Side-chain edits in a minibinder against Vps24

The target was vacuolar protein-sorting-associated protein 24 from Mucoromycota, a subunit of the membrane-remodelling ESCRT-III complex. The site was mostly helical, combining the target's N-terminal segment with its C-terminal part.

Target sequence: MASTIKSSYESIQRFFGKQTPEEMVRKWRLEINSQQRALDRQKRNIETEEKKVHLSIKQIAKKGDIKTCKMLAKELVRSRRQKDRIVTSKAQLNSISMQLQHQLCMKKKKKRLWVLGAIVLFTLSHG

Starting binder, 94 residues: SRAQVVRMANGLAGLLRNHFGAIPGVDPDEIEELARIHAAAYLLVADDDATPDEYRALMRRMRRAIRAVKDPRIRDVLQLIYLVVREQLEDLEN

The two are predicted to dock like this:
Amino acid sequence: MASTIKSSYESIQRFFGKQTPEEMVRKWRLEINSQQRALDRQKRNIETEEKKVHLSIKQIAKKGDIKTCKMLAKELVRSRRQKDRIVTSKAQLNSISMQLQHQLCMKKKKKRLWVLGAIVLFTLSHG
Amino acid sequence: SRAQVVRMANGLAGLLRNHFGAIPGVDPDEIEELARIHAAAYLLVADDDATPDEYRALMRRMRRAIRAVKDPRIRDVLQLIYLVVREQLEDLEN
Repeated sequence: MASTIKSSYESIQRFFGKQTPEEMVRKWRLEINSQQRALDRQKRNIETEEKKVHLSIKQIAKKGDIKTCKMLAKELVRSRRQKDRIVTSKAQLNSISMQLQHQLCMKKKKKRLWVLGAIVLFTLSHG
Repeated sequence: SRAQVVRMANGLAGLLRNHFGAIPGVDPDEIEELARIHAAAYLLVADDDATPDEYRALMRRMRRAIRAVKDPRIRDVLQLIYLVVREQLEDLEN
């Protein structure tokens, strides 16, 4: 466990050790775009499953099984909450992306701010 | 500017909250402590006037959190943040 953490930390540091600040901004934008695409895929998958649940509710309602319909409706509520989290995450990623160029000069002086940000992006990708 | 640094710290903390908040069974108190620690670390490292005592205080908070947190993924992220803060303190004292 401790050696795994050190290995992850070294990988994050190697990611930044060969790059100019401008290259770091470009790589961050690429990673943010990748995360945006992953979130869009998650949202599409959720919407596909919601369509199946809506069809199931329609069929089960015809049979008069009200208890099962209520259970499936609760699934749709949980699904909406997941989609809301995706929308929020996309907005936060957009805000970070818009701020990257403004942060470039300060981050040239504070290499470890880039590492703190990279830890978050790494967590989103692997966790 | 200071306002831009705060916005970045809050955005990164928000991403952590949303990520772990989507995982069933994760203690909300652990999520909030992780998010607050990351934001605190970001602001501390960005602060040119931060003192070694402020770094040591955050590191004590982080050691307590690392011992107390049950979720191993949250603990791993805390340990990564701890390494960054420790390295910055070492540079400050040298």

All structures and outcomes here were computed, and none was checked by experiment. Each trial was compared with the parent sequence, the best design up to that point. Edits always refer to binder residues.

Trial 1, V5F+D76L, greatly reduced predicted binding. V5 in helix 1 had rested against target M106, and D76 in helix 4 against target I5. The variant could not be placed reliably on the target, so the cause stayed unclear.

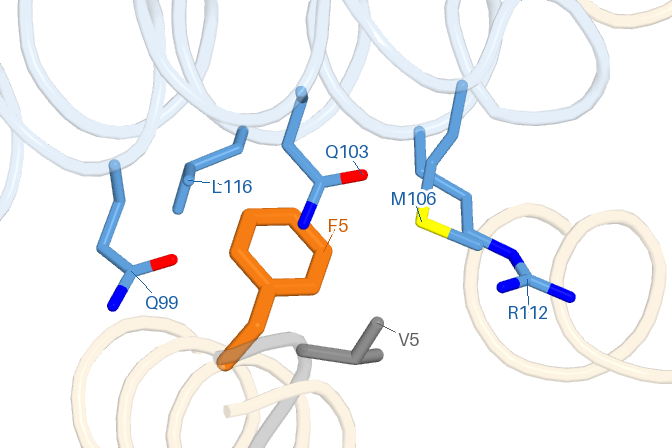
V5F near target Q99, Q103 and M106, with the old side chain gray, the new one orange and target residues blue. Dashes in these pictures mark polar contacts in a single prediction; some don't hold up in repeat predictions, and the text doesn't count them.

In trial 2, V84F+Q88E improved predicted binding. Both sat in helix 4. F84 kept valine's partners, target Y9, R112, V115 and L116, and its larger ring probably filled that space better. E88 turned a hydrogen bond with target R112 into a salt bridge, although binder D48 lost its own with target K110. Either edit could have driven the gain, and both entered the parent sequence.

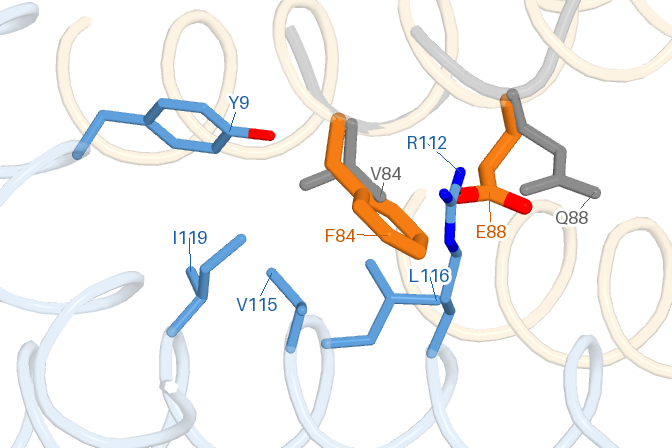
V84F+Q88E with target Y9, R112, V115, L116 and I119.

With L16H+L80F+D91E, trial 3 left predicted binding essentially unchanged. H16 in helix 1 kept target T123 but lost V120. In helix 4, F80 gave up target S8 and reached W114 and F122, while E91 found no stable partner. The binder also shifted, and gains may have offset losses. The parent sequence stayed.

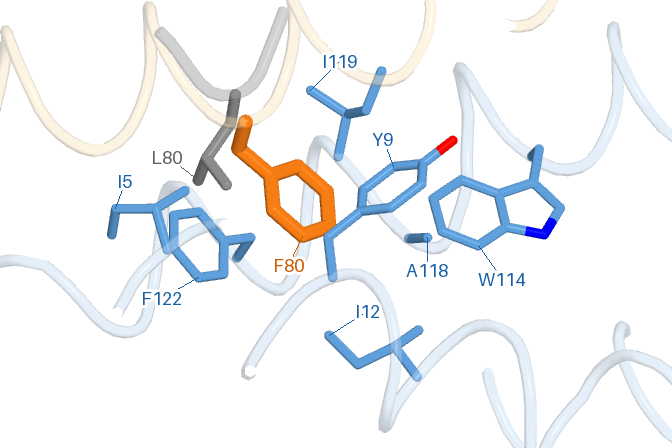
L80F with target I5, Y9, I12, W114, I119 and F122.

Predicted binding was also about unchanged for Y42F+D48S+L80M in trial 4. F42 in helix 2 touched target L113 and L116 as tyrosine had, and loop position 48 lacked a lasting contact either way. M80 kept target Y9 and I119, trading I5, S8 and I12 for F122. That patch seemed to accept several hydrophobic shapes. Nothing was carried forward.

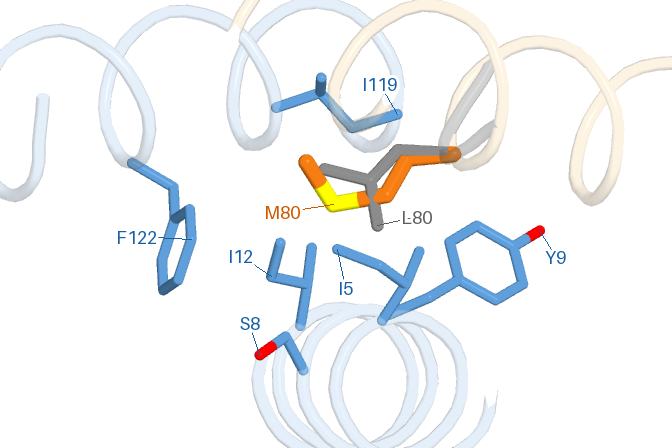
L80M with target I5, S8, Y9, I12, I119 and F122.

Trial 5, L80Q+F84V, gave a poorer predicted binder and was dropped. Of leucine's partners, Q80 retained only target I119, plausibly because an amide suits a greasy patch badly. V84 touched the same residues as phenylalanine with less bulk, and binder I81 lost target I119.

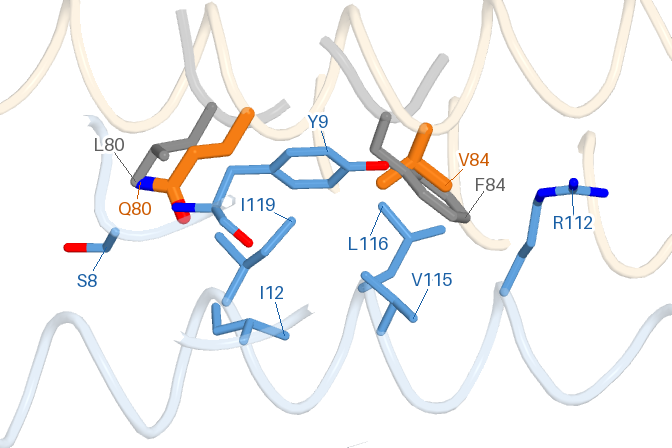
L80Q+F84V with target Y9, I12, R112, V115, L116 and I119.

Q4T+D48E+Y55F made no real difference to predicted binding in trial 6. Position 4 in helix 1 moved from target H102 to Q103, while positions 48 and 55 (helix 3) stayed without persistent contacts. These looked like peripheral positions, and the parent sequence stood.

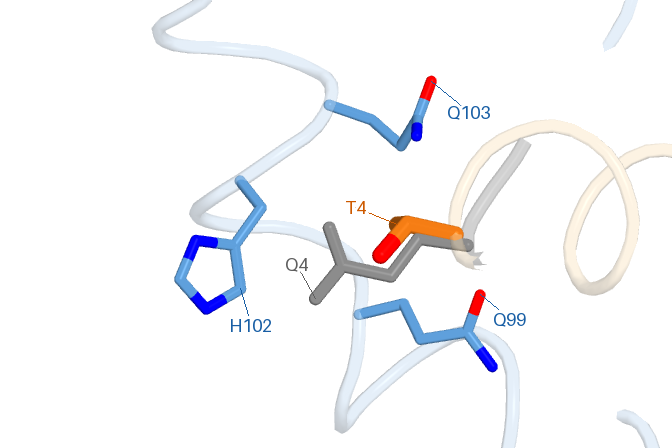
Q4T with target Q99, H102 and Q103.

Trial 7, L12W+G21A+Y42F, produced a better predicted binder. In helix 1, W12 kept leucine's contacts with target I96, G117 and V120 and extended to W28 and L121, suggesting a pocket that leucine had underfilled. A21 packed against target R85, replacing glycine's backbone hydrogen bond, and binder N18 also engaged R85. F42 kept its partners, so helix 1 was the likelier source of the gain. All three edits were kept.

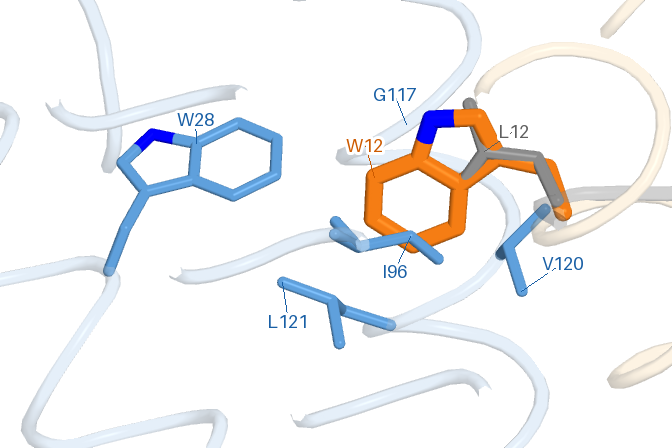
L12W with target W28, I96, G117, V120 and L121.

Predicted binding was sharply reduced in trial 8 by L15P+Q79N+F84Y. P15 lost target S89 and V120 and the backbone hydrogen bond to Q92. Proline disrupts helices, making it the main suspect, though its effect was not isolated. N79 in helix 4 still touched target I5, and Y84 added a hydrogen bond to the backbone of target R112. The set was discarded.

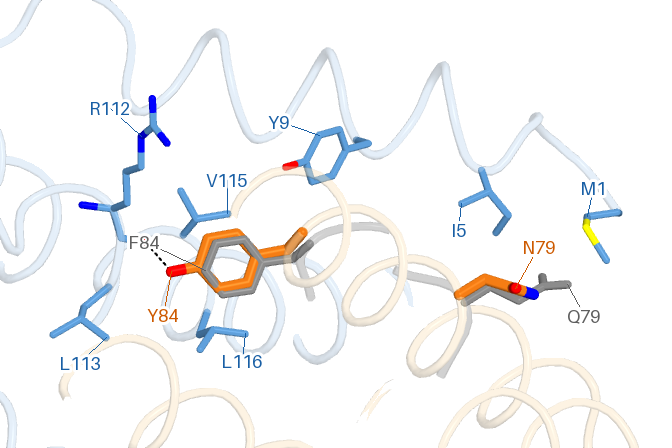
F84Y+Q79N with target I5, Y9, R112, V115 and L116.

In trial 9, N18H+Q79E+L83I reduced predicted binding and was set aside. H18 kept a hydrogen bond to target S89 but lost target R85, as did binder A21. E79 stayed on target I5, whereas I83 in helix 4 lost I5 and K6, keeping only Y9. Thinner contacts in both helices may have contributed.

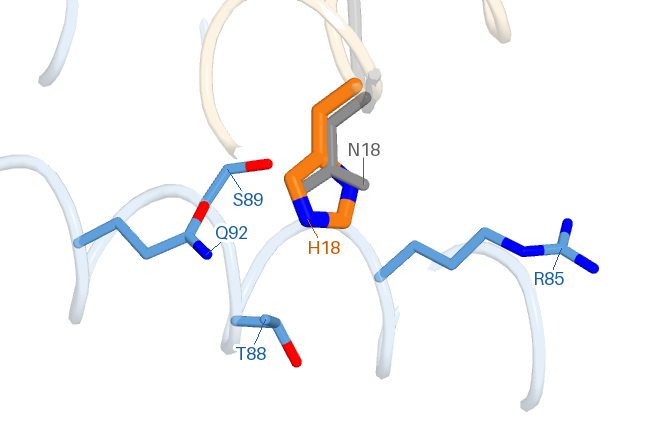
N18H with target R85, T88, S89 and Q92.

W12L+N18S+F42M, trial 10, was a much poorer predicted binder. L12 no longer reached target W28 or L121, and the short S18 held target S89 but not R85. M42 kept the same partners as phenylalanine. The variant undid much of what helix 1 had gained in trial 7, and was not kept.

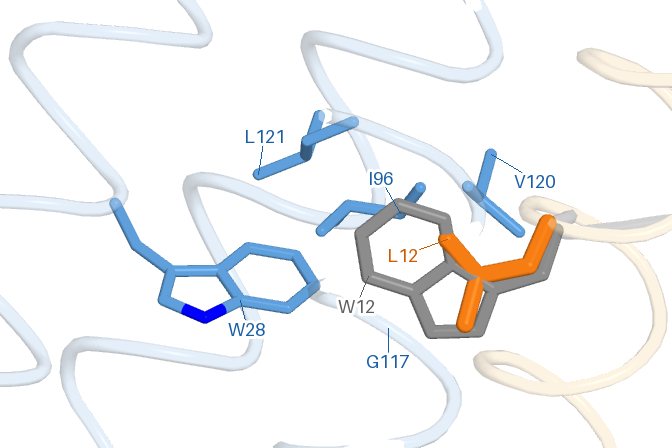
W12L with target W28, I96, G117, V120 and L121.

Trial 11, W12F+L80K+F84V, strongly reduced predicted binding. F12 reached target W28 but not L121. K80 formed a hydrogen bond with target S8 while losing I5, Y9 and I12, probably a poor exchange on a hydrophobic surface. V84 again supplied less bulk to the same partners. The parent sequence remained.

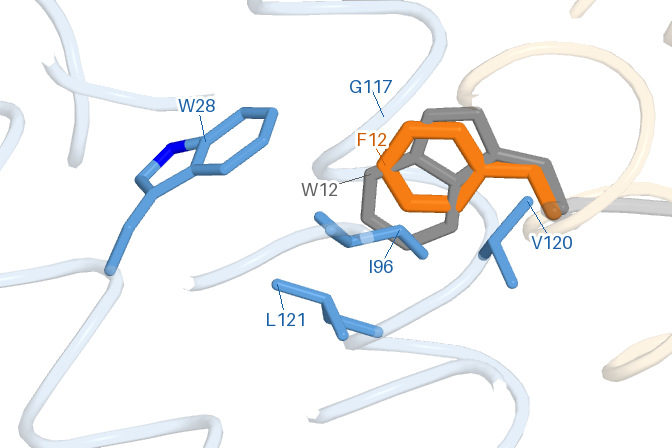
W12F with target W28, I96, G117, V120 and L121.

For W12Y+E88W+D91Y in trial 12, predicted binding was again greatly reduced. Tyrosine at 12 also missed target L121, hinting that a single ring was too small. W88 lay against target R112 but could not form a salt bridge, and Y91, like aspartate, had no lasting partner. None was retained.

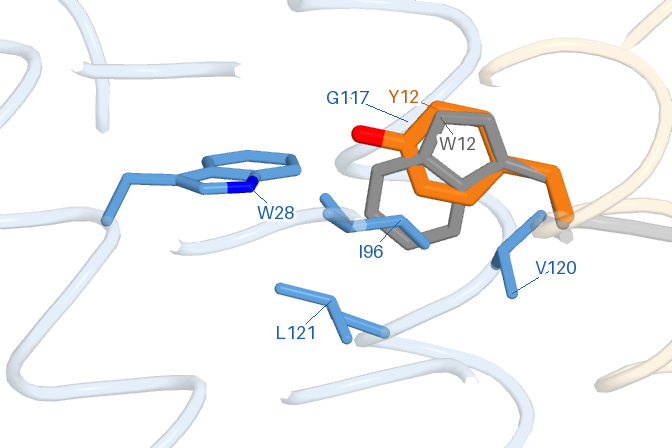
W12Y with target W28, I96, G117, V120 and L121.

In trial 13, G11A+H19F+F42Y improved predicted binding. G11 in helix 1 had only grazed target Q92 and I96; alanine, which also favors helices, settled against both. Farther along, F19 gave up histidine's hydrogen bond to the backbone of target G127, but stayed against L124 and G127 and added T123. Y42 restored the starting residue with the same contacts. Closer nonpolar packing was a plausible cause, and all three joined the parent sequence.

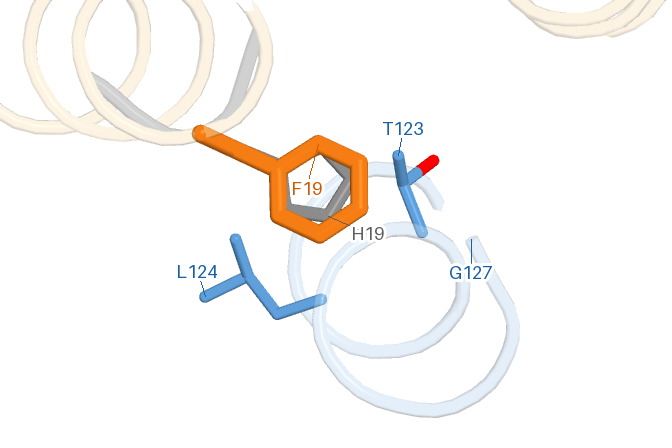
H19F with target T123, L124 and G127.

Trial 14, Q4S+L16A+A41D, was a far poorer predicted binder, with no dependable bound arrangement. Q4 had only brushed target Q99, but L16 had covered target V120 and T123, and A41 in helix 2 had touched target L116. Shrinking the leucine or putting a charge against L116 could each explain the result. The edits were dropped.

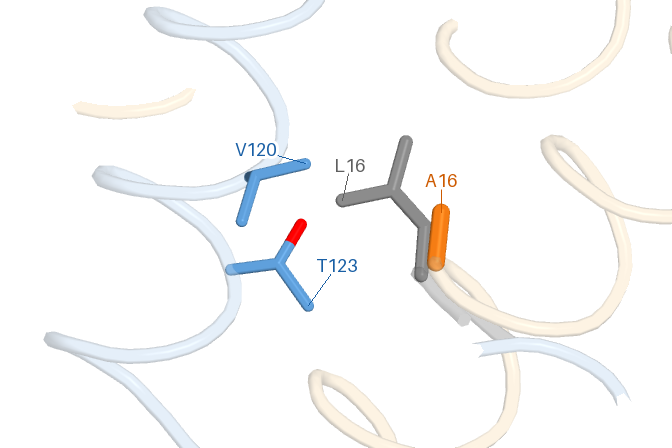
L16A with target V120 and T123.

A46E+L83I+E87N reduced predicted binding substantially in trial 15. E46 in helix 2 kept target L113 and gained a salt bridge with K110, and I83 kept target I5 and Y9. However, N87 in helix 4 lost glutamate's hydrogen bond to target Y9 and salt bridge with R112, the clearest loss among the contacts. The parent sequence was retained.

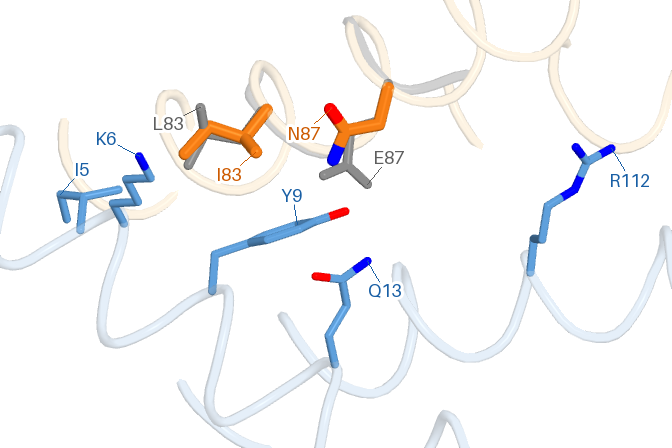
L83I+E87N with target I5, K6, Y9, Q13 and R112.

Trial 16, W12Q+F20Y+L80K, gave a much poorer predicted binder. Q12 only skimmed the pocket that tryptophan had filled, and K80 kept just target Y9 and I119. Y20 in helix 1 touched target T123 as before. Polar side chains on two hydrophobic patches probably accounted for the loss, and the set was rejected.

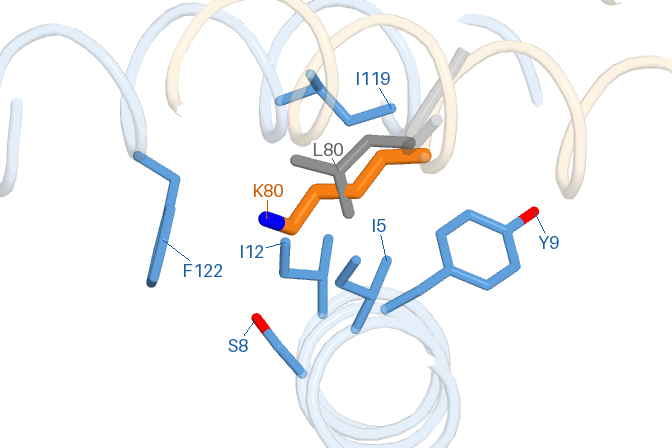
L80K with target I5, S8, Y9, I12, I119 and F122.

The best design came from trial 13 and carried G11A+L12W+H19F+G21A+V84F+Q88E. It had a confidently modelled interface and was a far better predicted binder than the start.

Final sequence: SRAQVVRMANAWAGLLRNFFAAIPGVDPDEIEELARIHAAAYLLVADDDATPDEYRALMRRMRRAIRAVKDPRIRDVLQLIYLFVREELEDLEN

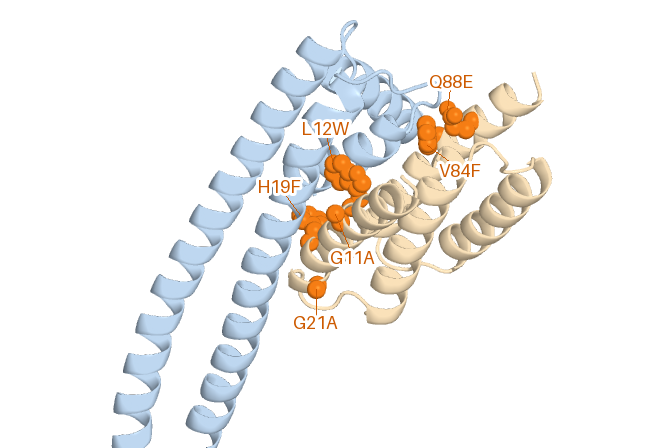
The final complex, with the target pale blue, the binder pale orange and side chains that differ from the start as orange spheres.

Overall, the predictions favored an interface carried by binder helices 1 and 4, although edits always came in groups, so individual preferences remained inferences. Helix 1 did best with tryptophan at 12, reaching target W28 and L121, alanines at 11 and 21, leucines at 15 and 16, phenylalanine at 19, and asparagine at 18 against target R85 and S89. Helix 4 did best with a hydrophobic residue at 80, leucine at 83, phenylalanine at 84, and glutamates at 87 and 88 pairing with target R112. In helix 2, position 42 accepted tyrosine or phenylalanine.

The predictions argued against smaller residues at 12, glutamine or lysine at 80, proline within helix 1, a charge at 41 facing target L116, and giving up either salt bridge to target R112.